Student: A methionine sticks out of a helix on our target, a bacterial DUF4878 domain-containing protein. How does this 64-residue minibinder meet it?

Target: MAELKEAADRFAKDLMAQNIAGLMLAFTPAGMMKAMAMQGQMAAAGPQPPPTGYEVTVDGEDSALVVLKNSNGEAKISTKWMLDPATSTWKVDDIQVQAEPQG

Starting binder: NLPYLNIFYNILRKILVLLRVTKKGEDAEEEDEKEYERIFKGFSEEERRKVKKVLKEWADAMYN

The predicted pose of the binder on its target:
Amino acid sequence: MAELKEAADRFAKDLMAQNIAGLMLAFTPAGMMKAMAMQGQMAAAGPQPPPTGYEVTVDGEDSALVVLKNSNGEAKISTKWMLDPATSTWKVDDIQVQAEPQG
Amino acid sequence: NLPYLNIFYNILRKILVLLRVTKKGEDAEEEDEKEYERIFKGFSEEERRKVKKVLKEWADAMYN
């Protein structure tokens, strides 16, 4: 049995390590399409220092906030998950970058 | 801003290489095959099997 927190922690670790295999296994097709769209937003934001750490907070039955940290600050990623019945593993079904705090 | 920009850019580029090689098979370009092998070199046997299954599913869904 995989808990959502454990799945989200692994996802964050895989992002930090650029573990392609782990990341591909972590997404549904819909989630991957959202990640591709999110990458477009990030390209518009320009270059950033590499990440130095992360935090994960589960904030619902199927949602987690993944925070990636670097020397400039933090990036907050909202993730929505589904439990894939074929594998009994949690998979990212939706993903979005939270914008900088708005006024 | 967004400290993971380079992470996602590189991940997406590599995933697209894997999808192209999966779709094209023996017709894949040599440069793509080299990158595919480089990426898969880091996978365990179980990861290779699971990833190949996912790649086939995505290639069917995305490329029709």

Tutor: That is target M24, part of a methionine-rich surface, and binder I15, V51, L55 and W58 gather around it. The binder's first and third helices make most of the interface. All structures and outcomes here are computed predictions, not measurements.

Student: What does Y9R do in the binder's first helix?

Tutor: Predicted binding is unchanged. Tyrosine rests against target Q39, whereas arginine hydrogen-bonds to the backbone of target A45, apparently an even trade. The starting design stays.

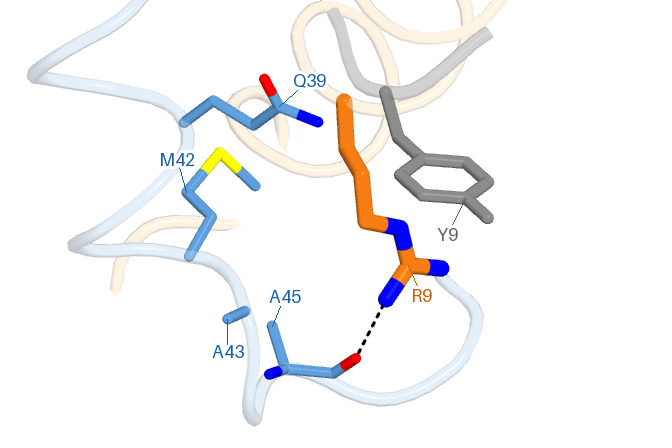
Y9R near target Q39, M42 and A45, with the old side chain gray, the new one orange and target residues blue. In every panel, a dashed line is a polar contact in that particular model; some don't hold up in repeat predictions, and the text doesn't count them.

Student: And I11A with L55Q?

Tutor: Predicted affinity holds level, and neither swap is kept. Alanine only grazes target I20 and L23, which isoleucine covers, and glutamine in the third helix nearly leaves target M24. Binder I7 picks up target M16, which may compensate.

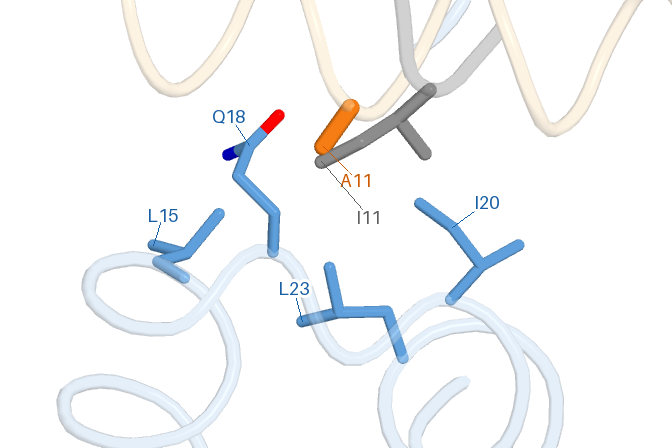
I11A beside target L15, Q18, I20 and L23.

Student: What about L5M, L18I and V51M?

Tutor: This mutant underperforms in silico. Originally, binder L5 meets target M42, L18 skims target I20 and M24, and V51 sits against target A21, M24 and L25. The mutant cannot be placed reliably, so contacts don't reveal which swap is responsible.

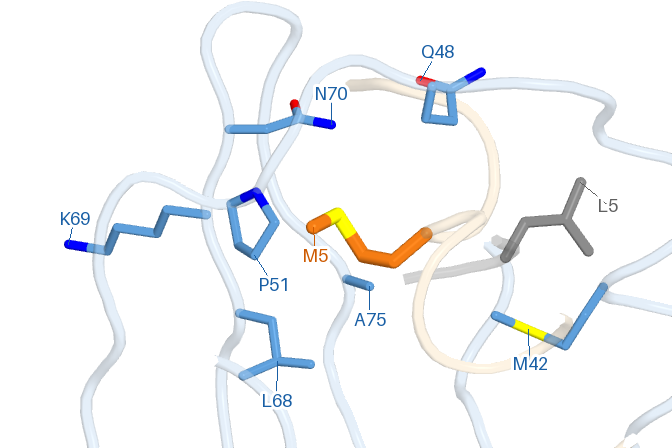
L5M with target M42, L68 and A75.

Student: How do F8W and M62R fare?

Tutor: The modelled interaction is about as strong as before, so both are left behind. Tryptophan keeps phenylalanine's contacts with target L15, M38 and M42 and adds I95, while arginine gives up methionine's contact with target M36. A gain and a loss may cancel.

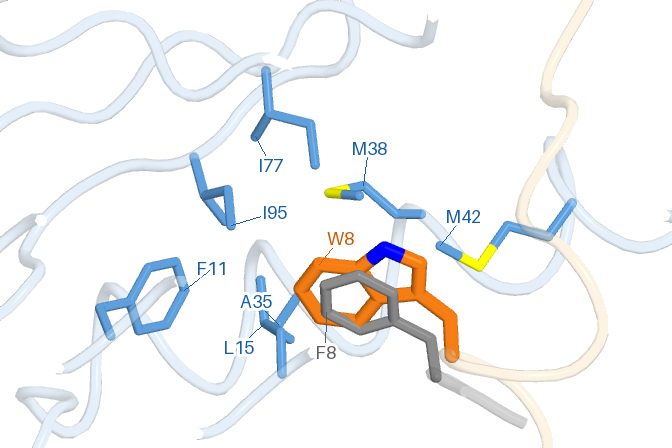
F8W among target L15, M38, M42 and I95.

Student: What happens with I15G?

Tutor: Predicted affinity decreases. Isoleucine reaches from the first helix to target M24 and M32, but glycine hardly meets M24, and binder V51 loses target A21. Removing the side chain probably leaves a hydrophobic gap and may loosen the helix.

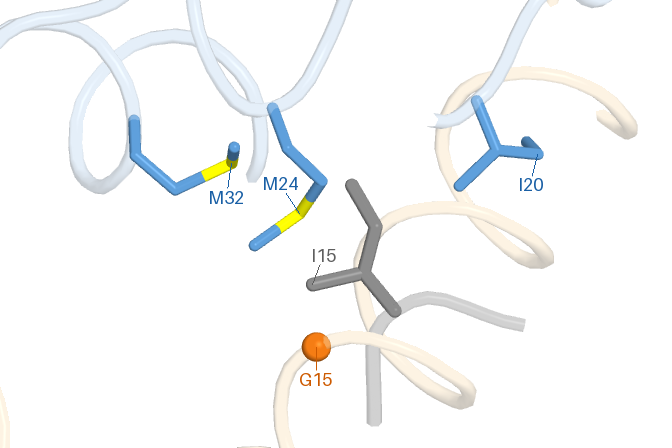
I15G facing target I20, M24 and M32.

Student: And E47D, in the third helix?

Tutor: Predicted binding stays the same, and glutamate remains. Either acid lies against target A21, so the shorter chain seems sufficient for that contact.

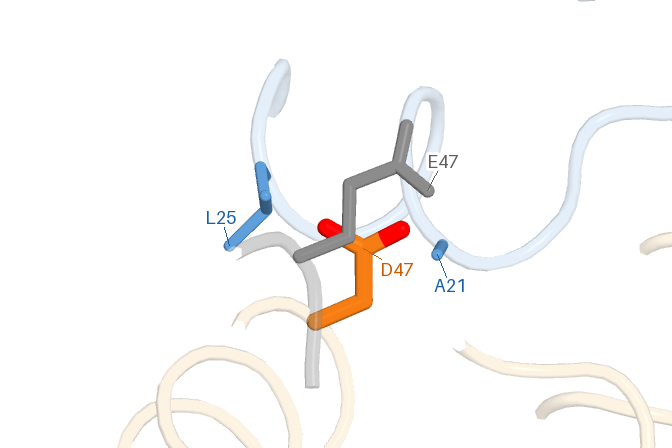
E47D beside target A21 and L25.

Student: What if Y9R comes with L19I?

Tutor: Predicted binding is improved, making this the best design so far. Arginine lies along target M42 in place of tyrosine's contact with Q39, and I19 brushes target M36, where leucine has no stable partner. Binder L5 gains target V97, and binder N6 hydrogen-bonds to the backbone of target G46. Since Y9R alone is neutral, L19I or the combination probably matters.

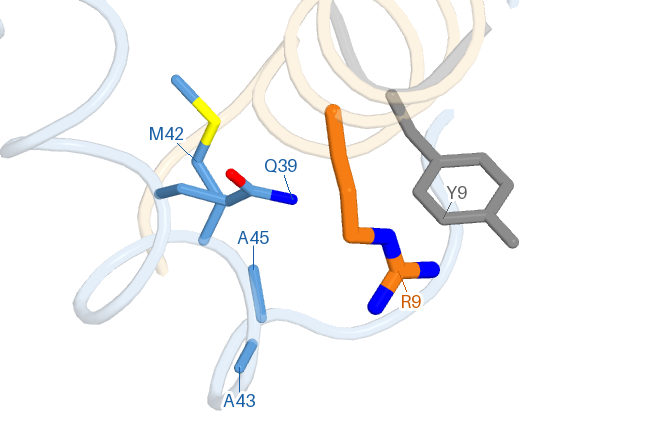
Y9R with target Q39, M42, A43 and A45.

Student: With those carried forward, what do N1M and K14V do?

Tutor: The modelled interaction gets weaker. The binder's first residue loses a faint contact with target E100, while valine, like lysine, touches target I20. Binder I7 and V51 even gain contacts, so the interface doesn't readily explain the drop.

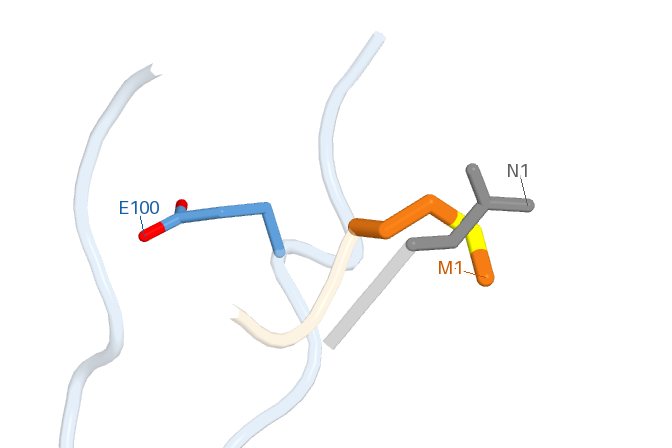
N1M near target E100.

Student: How about P3H, N6H and I11V?

Tutor: This mutant outperforms in silico and becomes the best design so far. Early in the first helix, H3 settles against target Q48, which proline only skims. H6 gives up the hydrogen bond to target G46, and V11 keeps target Q18 and L23 but releases L15 and I20. A better fit against the target's loop may outweigh these losses, though no swap is isolated.

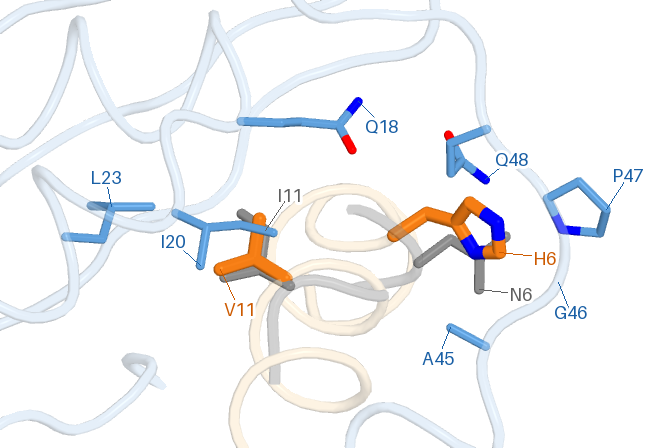
I11V and N6H near target Q18, L23, G46 and Q48.

Student: What does E47F do to that design?

Tutor: Predicted binding is reduced. Phenylalanine keeps target A21 and adds L25, but binder L12 loses target M42. Since aspartate is tolerated here, this position may prefer an acidic or less bulky side chain.

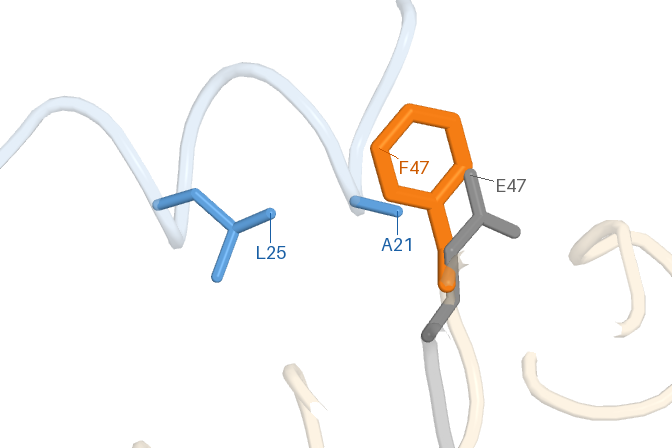
E47F beside target A21 and L25.

Student: And L2Y, R9Y and F43W?

Tutor: Together they lower predicted affinity. Y2 loses leucine's hold on target V97 and scarcely reaches A99. Y9 keeps target M42 and adds Q39, while W43, in a binder loop, retains target I20 and A21. Binder L18 also leaves target M24. Lost hydrophobic packing is a plausible cause, but the swaps cannot be separated.

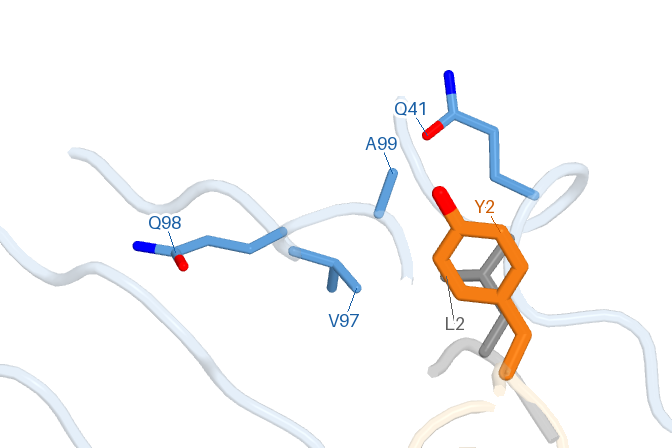
L2Y near target V97 and A99.

Student: What about H3P and H6N with F43L?

Tutor: The mutant underperforms in silico. Proline trades target Q48 for G73, E74 and A75, and asparagine regains its bond to target G46. L43 keeps target A21 but loses I20. Binder R9 and L12 also come off target M42, and I15 off target M36, so poorer coverage of the methionines may contribute.

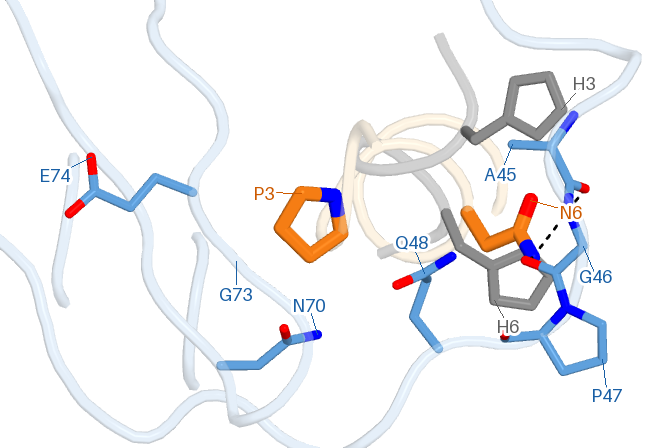
H3P and N6H near target G46, Q48, G73 and E74, with the old binder laid onto the new pose.

Student: How do Y4H, F8V and V51N turn out?

Tutor: Predicted affinity decreases. H4 keeps target E74 and A75 but loses N70 and G73, and its hydrogen bond moves from the backbone of target N72 to that of E74. V8 retains target M42 and I77 while losing L15, M38 and I95. N51 keeps valine's partners and bonds to the backbone of target A21. The new hydrogen bonds apparently cannot replace the lost packing.

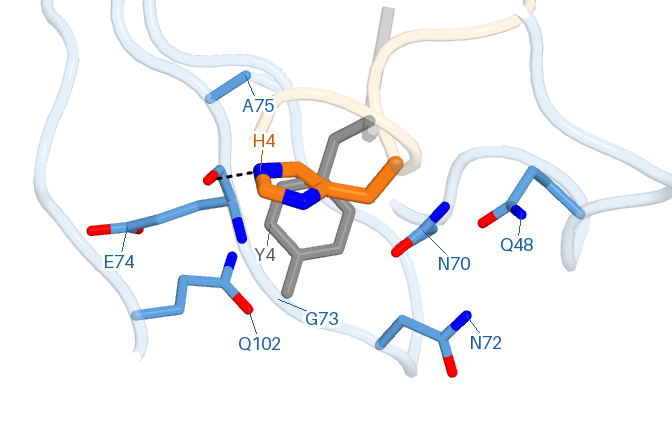
Y4H beside target N70, N72, G73, E74 and A75.

Student: And Y4F alone?

Tutor: Predicted binding is unchanged, so tyrosine stays. Without the hydroxyl, the bond to target N72 disappears, but the ring still lies across the same strands and adds target L68 and K69. That hydrogen bond seems dispensable.

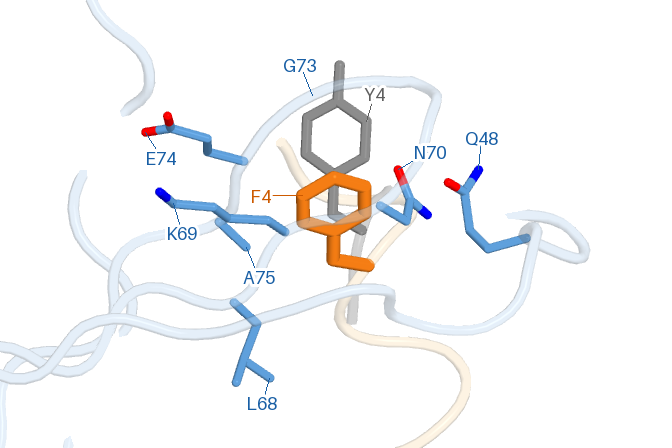
Y4F against target L68, K69, N70, E74 and A75.

Student: What comes of L2G, I15H and I19S?

Tutor: The modelled interaction gets far weaker. Beforehand, binder L2 touches target V97, I15 meets target M24, M32 and M36, and I19 brushes M36. No trustworthy arrangement emerges for the mutant. Polar side chains probably suit those methionines poorly, and I15G also points to position 15, but any of these swaps could contribute.

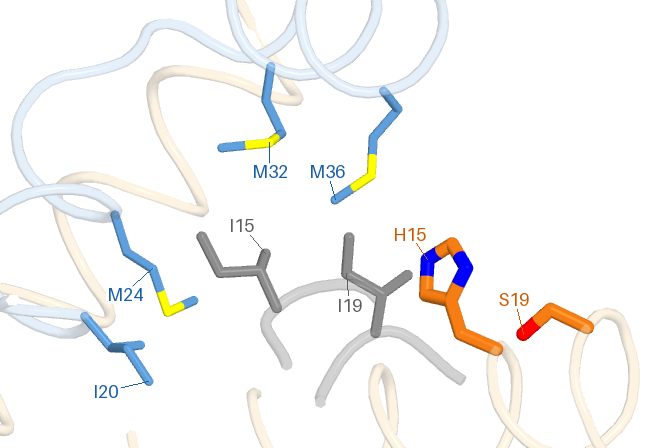
I15H and I19S near target M24, M32 and M36, with the mutant laid onto the earlier design's pose.

Student: What does W58F do in the third helix?

Tutor: Predicted affinity increases, and the swap is kept. Phenylalanine touches target M24, P29 and M32, just as tryptophan does. Elsewhere, binder F43 gains target M24, V54 gains target L25 and A61 gains target M33, although L12 loses target M42. The smaller ring may let its neighbours settle closer.

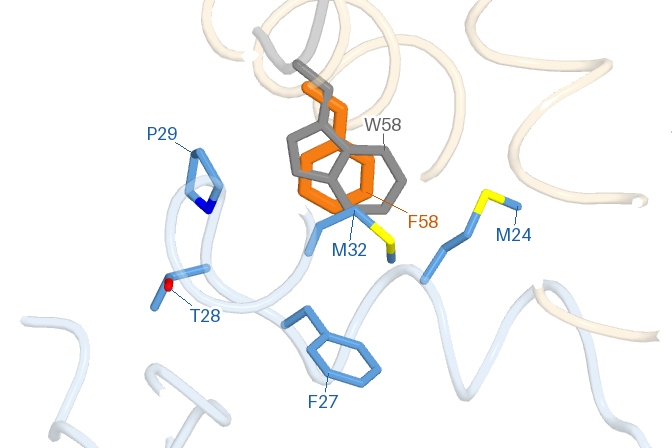
W58F against target M24, P29 and M32.

Student: Which design is best overall?

Tutor: The one carrying P3H, N6H, Y9R, I11V, L19I and W58F. It far outperforms the start in silico, and its interface is predicted with confidence.

Its sequence: NLHYLHIFRNVLRKILVLIRVTKKGEDAEEEDEKEYERIFKGFSEEERRKVKKVLKEFADAMYN

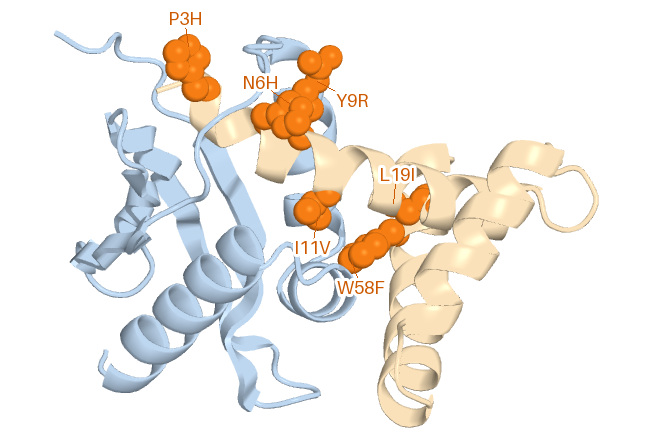
The final complex, with the target pale blue, the binder pale orange and side chains that differ from the start as orange spheres.

Student: So what does this target want from a binder?

Tutor: The predictions favor hydrophobic cover for its methionines. On the binder's first helix, that means a large aromatic at 8 against target L15, M38 and M42, and an aliphatic side chain like isoleucine at 15 against target M24, M32 and M36. Tyrosine or phenylalanine suits position 4. At 58, phenylalanine is preferred to tryptophan, with binder F43 and V51 completing the packing around target A21 and M24.

Histidines at 3 and 6 with valine at 11 are favored as a group, as is arginine at 9 with isoleucine at 19. Position 47 accepts either acid. The predictions argue against glycine at 15 and phenylalanine at 47 and, less directly, against a polar residue at 15 or a small one at 8. An added contact is no guarantee of better predicted binding, especially when packing is lost elsewhere.